The target is a glycerophosphoryl diester phosphodiesterase family protein from Leptospira interrogans.

Target sequence: MKTSALFSLTYFQGAMMKLGFGNGTRQDALQKTLEVKADIISPYFLYVTKEFVQKIHSHKISVIPWTVNDVEDMKKLIDAGIDGIISDYPDRLAHIIKN

Starting minibinder, 77 residues: RRETLAQVAYFYRENGPTMFIPTAERDDDGRIRLRLEADGRTRYYPLDENGEFDVPPNLPAPVNVAIEILRRRLAAQ

Predicted structure:
């Protein structure tokens, strides 16, 4: 059975991540995911950088961000190597995954 | 008459290119339920007395994340 760890952000944490910071918050999320032995991390999509995905994957954990509604964000996250996407827009997501 | 209250789509690469759309809806009797598609079958799970969907414990993790997002949206209404 696969389990997941869900992570949100405060407004301040989100602002810091947009400015290029927030690695401590990312490391806290990884640590908590390891502590509960989750197979999937489901972070708010602003957590996700290519470096974050690589780090999570080194622990054999999958990354499925939420809630990704902007098509350009979907494309960037797929390029970063995520394992799935949660979205409010099934039509947008279907176009992206169909190639 | 059925009424869609909230839905969220997910894709998980391990499941292939298939997309899933867990849906919170109001049924013909006015009761809120979760509708899930799995293995070509439609499953319905009612909202319990505590405001939680009465789902089996062995659901895949992306489904559980989607369910929690749906719960939060219903609570915000």
């Amino acid at each position: 059975m696969k389990t997941s760890a869900l992570f949100s952000l405060t407004y301040f944490q989100g602002a810091m991540m947009k400015l290029g910071f927030g690695n401590g918050t990312r490391q806290d999320a990884l640590q908590k995911t390891l502590e509960v032995k989750a197979d999937i991390i489901s972070p708010y999509f602003l957590y996700v950088t290519k470096e974050f995905v690589q780090k999570i994957h080194s622990h054999k954990i999958s990354v499925i961000p939420w809630t990704v509604n902007d098509v350009e964000d979907m494309k960037k996250l797929i390029d970063a190597g995520i394992d799935g996407i949660i979205s409010d827009y099934p039509d947008r997501l279907a176009h992206i995954i169909k190639n | 008459r059925r009424e869609t209250l909230a839905q969220v789509a997910y894709f998980y690469r391990e499941n292939g290119p298939t997309m899933f759309i867990p849906t919170a809806e109001r049924d013909d009797d006015g009761r809120i339920r979760l509708r899930l598609e799995a293995d070509g079958r439609t499953r319905y799970y009612p909202l319990d007395e505590n405001g939680e969907f009465d789902v089996p414990p062995n659901l895949p993790a992306p489904v559980n994340v989607a369910i929690e997002i749906l719960r939060r949206r219903l609570a915000a209404q």

The binder lays its first strand along the target's, with backbone hydrogen bonds from Ala9, Phe11 and Arg13 to target Ser87, Ile85 and Asp83, respectively. Binder Phe11, Met19 and Ile21 cover a target helix, while the binder's own helix reaches target Ile86 and Trp66. Salt bridges form with target Lys2, Asp83 and Asp88. All structures are modelled, and every verdict on binding comes from a computed assessment of the interface, not a measurement.

## Trial 1: Gln7

Proline goes in place of binder Gln7, a first-strand residue that grazes target Asp88. The mutation is predicted to diminish binding. No reliable pose emerges, perhaps because proline, with its constrained backbone and missing amide hydrogen, distorts the strand.

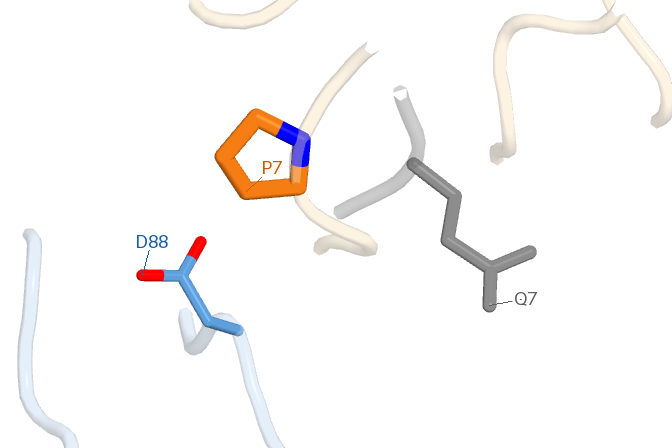
Proline in place of Gln7 near target Asp88, with the old side chain gray, the new one orange and target residues blue. Each close-up shows one of several predicted models, with close polar atoms joined by dashes; the text follows the consensus of the predictions, so the two can differ.

## Trial 2: Ala9

Aspartate takes the place of binder Ala9, which pairs with target Ser87 and rests against Pro90. Predicted binding diminishes sharply. The placement becomes uncertain; a charged group probably fits poorly where a methyl sat.

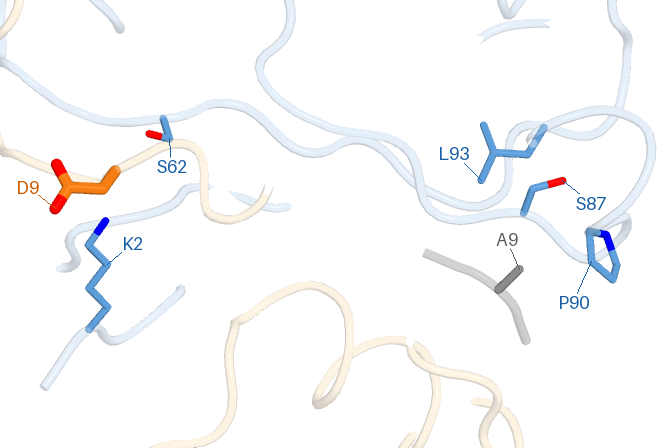
Aspartate in place of Ala9, laid onto the earlier pose, near target Ser87 and Pro90.

## Trial 3: Tyr10 and Ile21

The binder receives methionine in place of Tyr10, which lies against target Ile86, and valine in place of second-strand Ile21, which touches target Pro90. Together they are predicted to diminish binding. The pose is unresolved, and although both mutations shrink a packing side chain, this trial cannot separate them.

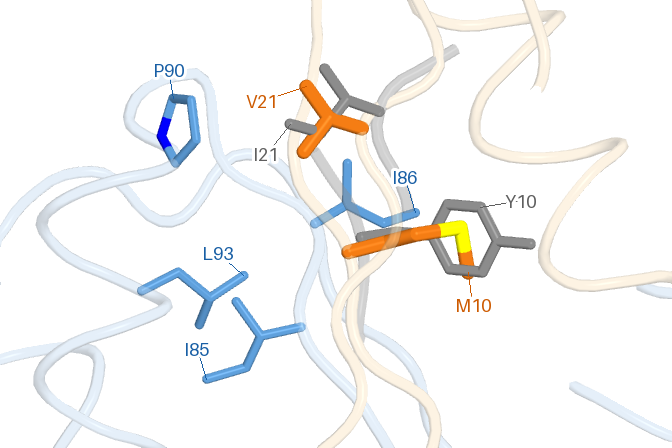
Methionine in place of Tyr10 and valine in place of Ile21, near target Ile86 and Pro90.

## Trial 4: Val8 and Ile21

Tyrosine in place of binder Val8, which brushes target Ile86, Ser87 and Asp88, accompanies valine in place of Ile21, beside target Pro90. This pair is expected to diminish binding. No dependable complex results; the ring may crowd the paired strands, but its effect is not isolated.

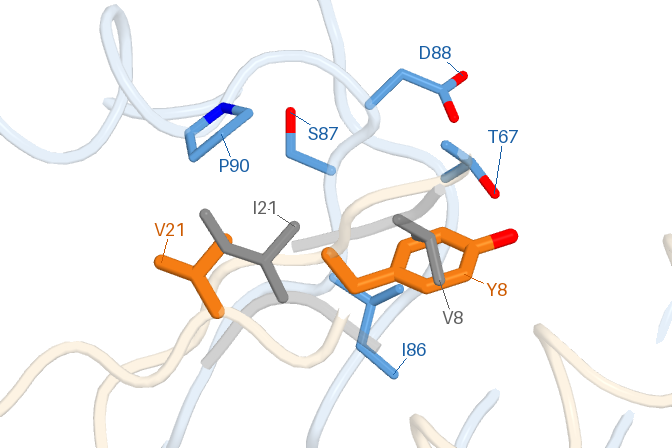
Tyrosine in place of Val8 and valine in place of Ile21, near target Ile86, Asp88 and Pro90.

## Trial 5: Tyr10 and Ile69

Phenylalanine goes in place of binder Tyr10, against target Ile86, and threonine in place of Ile69, a helix residue against target Trp66. Binding is predicted to diminish greatly. With no settled pose, the cause could be the missing hydroxyl, the smaller, more polar threonine, or both.

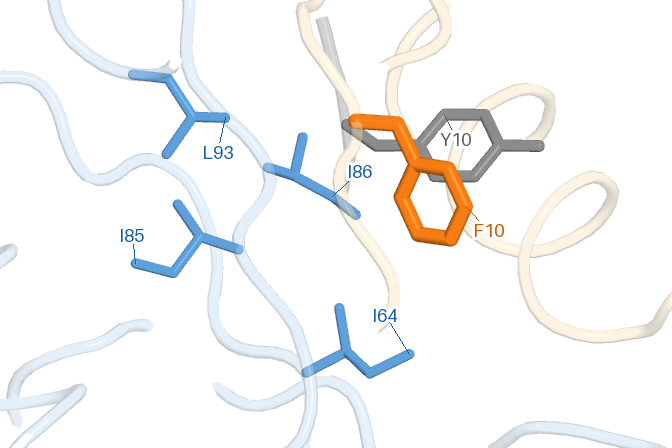
Phenylalanine in place of Tyr10, near target Ile64 and Ile86.

## Trial 6: Phe11

Methionine takes the place of binder Phe11, which pairs with target Ile85 and leans on Leu93 and Ile97 of the target helix. The prediction is diminished binding. The model finds no firm placement, suggesting that a flexible chain cannot stand in for the flat ring.

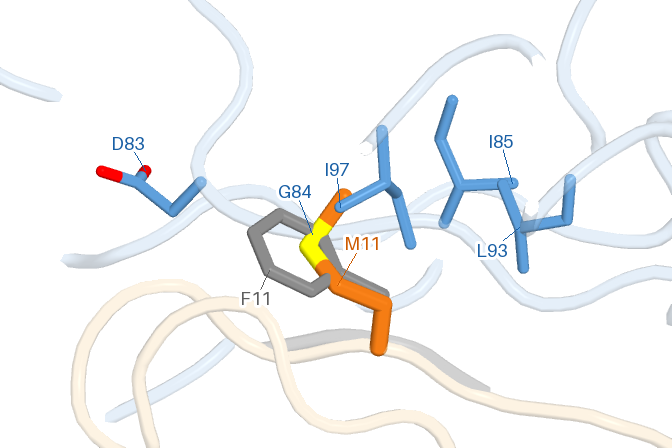
Methionine in place of Phe11, near target Ile85, Leu93 and Ile97.

## Trial 7: Phe11

Isoleucine goes in place of the same binder ring, over target Leu93 and Ile97. It is predicted to diminish binding. The pose is again doubtful. Isoleucine is hydrophobic and suits strands, so the shortfall likely lies in reach or shape.

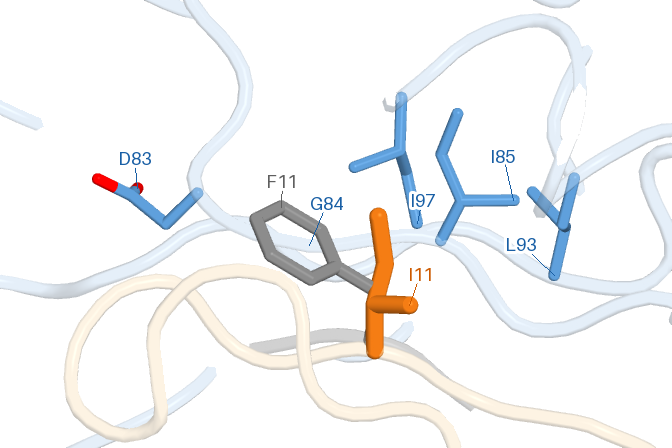
Isoleucine in place of Phe11, near target Ile85, Leu93 and Ile97.

## Trial 8: Arg72

Tryptophan takes the place of Arg72 in the binder helix, which only skims target Leu6, Ser8 and Trp66. Predicted binding is essentially unchanged, and the mutation is not kept. The indole settles against target Leu6 and Trp66, and binder Tyr12 gains contact with target Ser62. Extra packing here apparently adds little.

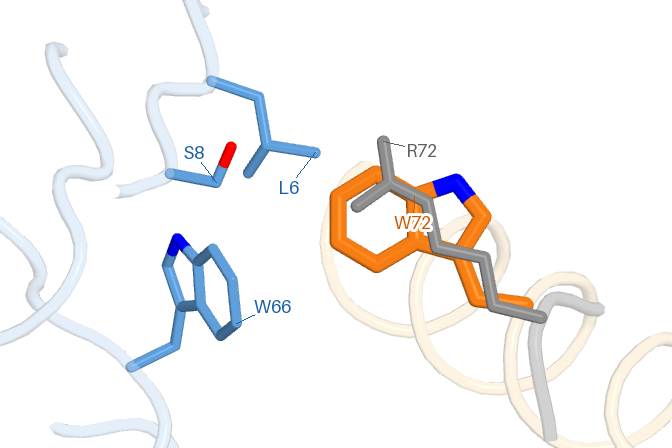
Tryptophan in place of Arg72, near target Leu6, Ser8 and Trp66.

## Trial 9: Ala9

Glutamine goes in place of binder Ala9, beside target Ser87 and Pro90. This is predicted to diminish binding severely. No trustworthy pose remains. Since neutral glutamine fails as aspartate does, size or polarity is a likelier problem than charge alone.

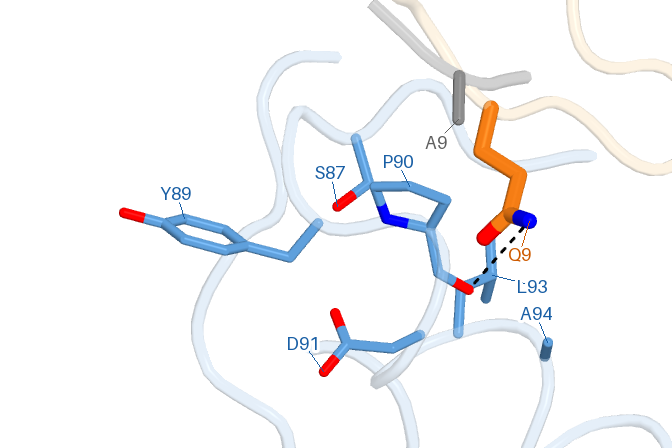
Glutamine in place of Ala9, near target Ser87, Pro90 and Leu93.

## Trial 10: Ile69

Phenylalanine takes the place of binder Ile69, which sits against target Trp66. Binding is expected to diminish. The arrangement is unclear, but the larger ring may not fit between the binder helix and the target's indole.

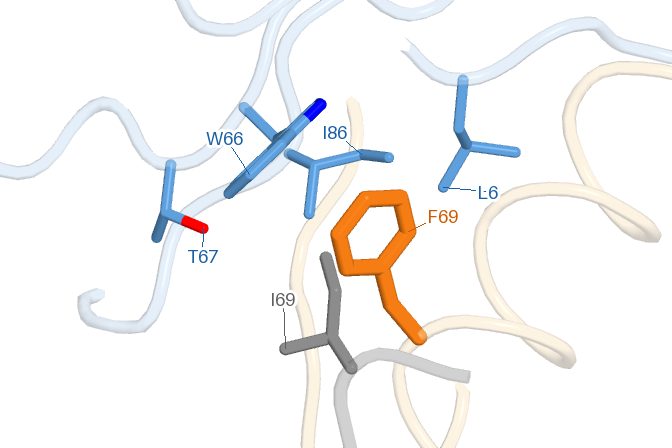
Phenylalanine in place of Ile69, near target Trp66 and Ile86.

## Trial 11: Glu14

Tyrosine goes in place of Glu14, a binder loop residue salt-bridged to target Lys2. The mutation diminishes predicted binding. The complex is poorly defined, plausibly because neutral tyrosine cannot sustain the charge pair.

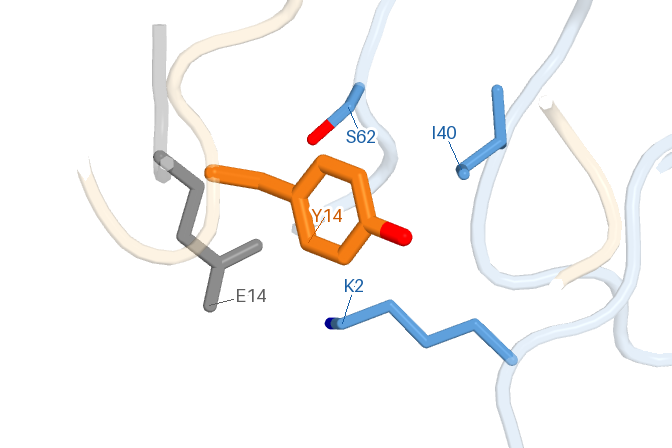
Tyrosine in place of Glu14, near target Lys2.

## Trial 12: Tyr12 and Pro17

Alanine takes the place of binder Tyr12, which hydrogen-bonds to target Lys2 and contacts Ile40, Ile64 and Asp83. Phenylalanine also goes in place of loop residue Pro17, which grazes target Ile97. The pair is predicted to diminish binding drastically. No credible pose appears. Losing the well-connected tyrosine is a plausible cause, though the altered loop may contribute.

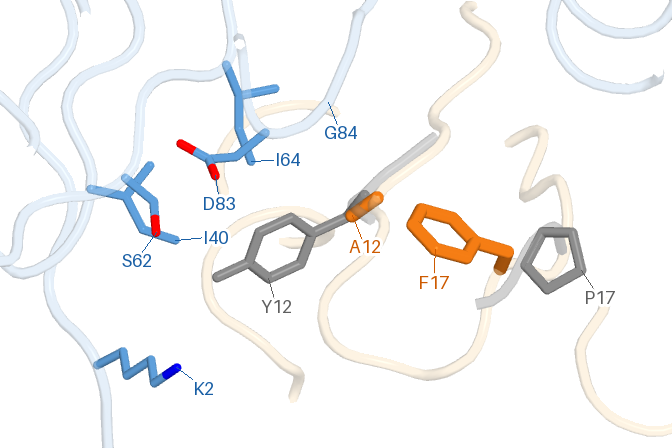
Alanine in place of Tyr12 and phenylalanine in place of Pro17, with target Lys2, Ile40, Ile64 and Asp83.

## Trial 13: Phe11

Glutamate goes in place of binder Phe11, against target Leu93 and Ile97. Predicted binding diminishes steeply. The binder has no clear placement, probably because the ring is lost and a carboxylate is costly to bury among hydrocarbons.

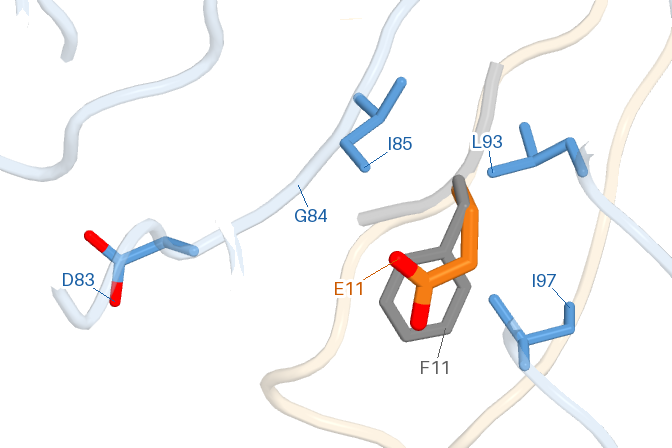
Glutamate in place of Phe11, near target Ile85, Leu93 and Ile97.

## Trial 14: Ile21

Valine in place of binder Ile21, which touches target Pro90, now comes alone. It is predicted to boost binding, and the variant becomes the working design. Valine still meets target Pro90. Binder Tyr12 gains target Ser62 and Val65 gains target Trp66, while binder Ala61 leaves target Lys2. The shorter side chain may let the binder seat more closely. This also points to the mutations at Tyr10 and Val8 as the likely liabilities in trials 3 and 4.

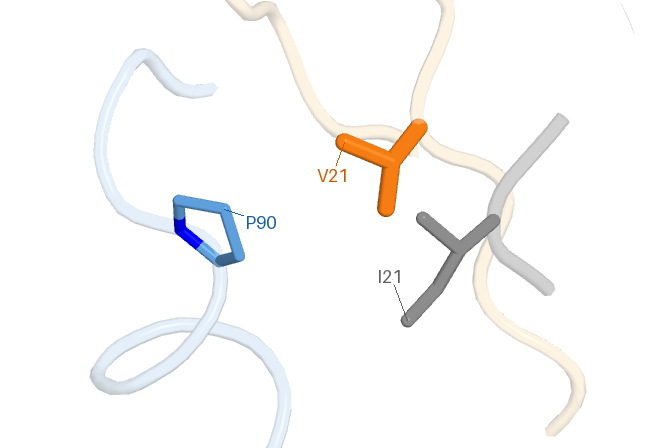
Valine in place of Ile21, beside target Pro90.

## Trial 15: Phe11

Leucine takes the place of binder Phe11, which in the working design contacts target Gly84, Ile85, Leu93 and Ile97. Binding is predicted to diminish sharply. The pose cannot be trusted. As with methionine and isoleucine, hydrophobicity seems insufficient without the ring's broad face.

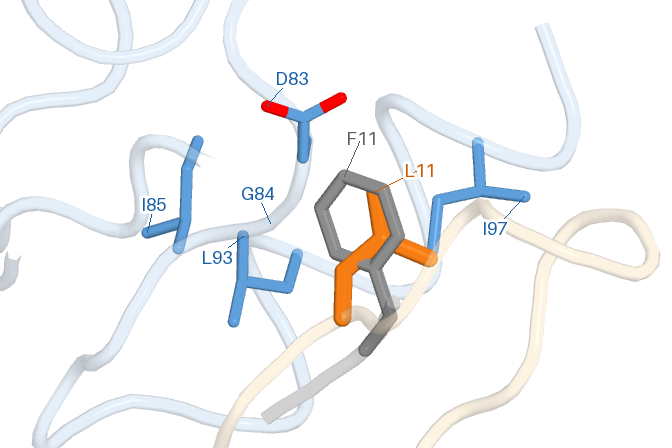
Leucine in place of Phe11, near target Gly84, Ile85, Leu93 and Ile97.

## Trial 16: Met19

Leucine goes in place of binder loop residue Met19, which spans Pro90, Leu93, Ala94 and Ile97 on the target helix. The mutation boosts predicted binding and joins Val21 in the working design. Leucine keeps all four partners, though the pose shifts and binder Arg13 loses its salt bridge to target Asp83. The contacts do not explain the gain; a less flexible side chain may suit this nonpolar face.

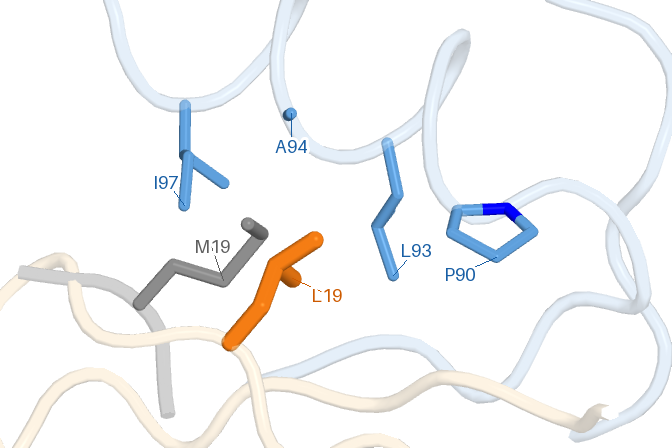
Leucine in place of Met19, against target Pro90, Leu93, Ala94 and Ile97.

## Trial 17: Pro22 and Asn58

The binder receives alanine in place of second-strand Pro22 and aspartate in place of loop residue Asn58, neither of which steadily touches the target. The pair is predicted to boost binding, and both enter the working design. Neither new residue makes lasting target contact, but the pose shifts. Binder Tyr12 and Glu14 regain their hydrogen bond and salt bridge to target Lys2, and Arg13 recovers its salt bridge to target Asp83. Binder Pro62 and Val65 part from target Ile86 and Trp66, respectively. The effect is presumably indirect, and neither mutation can be credited alone.

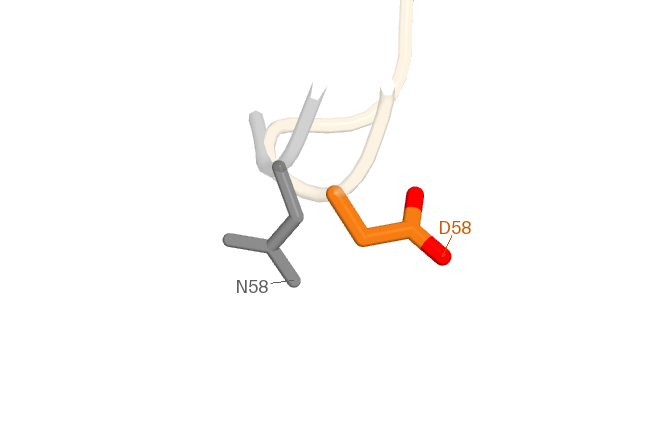
Aspartate in place of Asn58, with the old binder laid onto the new pose and no target residue close enough to draw.

## Trial 18: Phe11

Asparagine takes the place of binder Phe11, against target Gly84, Ile85, Leu93 and Ile97. The prediction is greatly diminished binding. No convincing pose is found; a short polar amide probably leaves this hydrophobic patch poorly covered.

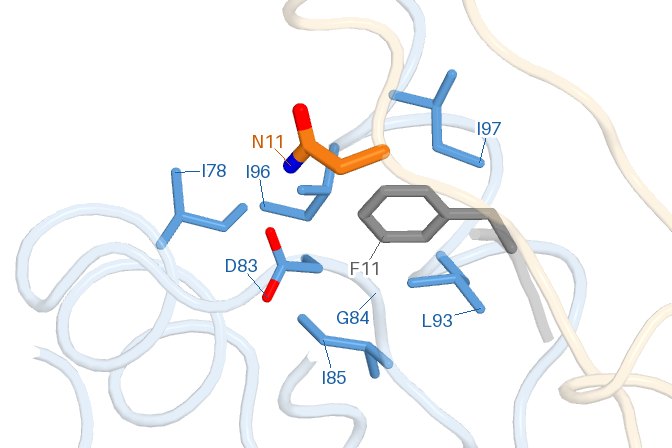
Asparagine in place of Phe11, laid onto the earlier pose, near target Ile85, Leu93 and Ile97.

## The final design

The best design carries Leu19, Val21, Ala22 and Asp58. Its interface is modelled confidently, and it is predicted to bind far better than the start.

Final sequence: RRETLAQVAYFYRENGPTLFVATAERDDDGRIRLRLEADGRTRYYPLDENGEFDVPPDLPAPVNVAIEILRRRLAAQ

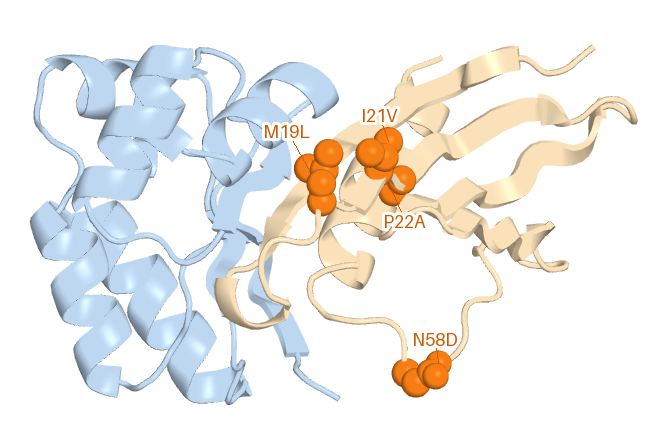
The final complex, with the target pale blue, the binder pale orange and side chains that differ from the start as orange spheres.

## What the target wants

The predictions favor a binder strand paired with target Asp83, Ile85 and Ser87. Along it, they favor small alanine at binder position 9, tyrosine at 10 against target Ile86, and phenylalanine at 11, where every replacement tried fares worse. Binder Tyr12, tested only alongside another mutation, adds packing and hydrogen bonds to target Lys2 and Ser62.

Compact hydrophobic residues, leucine at binder position 19 and valine at 21, are preferred against the target helix, and isoleucine at 69 against target Trp66. Binder Glu14, Arg13 and Arg73 supply charges opposite target Lys2, Asp83 and Asp88, though only Glu14 is tested.

The predictions disfavor proline at binder position 7, larger polar residues at 9, aliphatic or polar residues at 11, loss of the charge at 14, and added bulk at 69 and probably 8.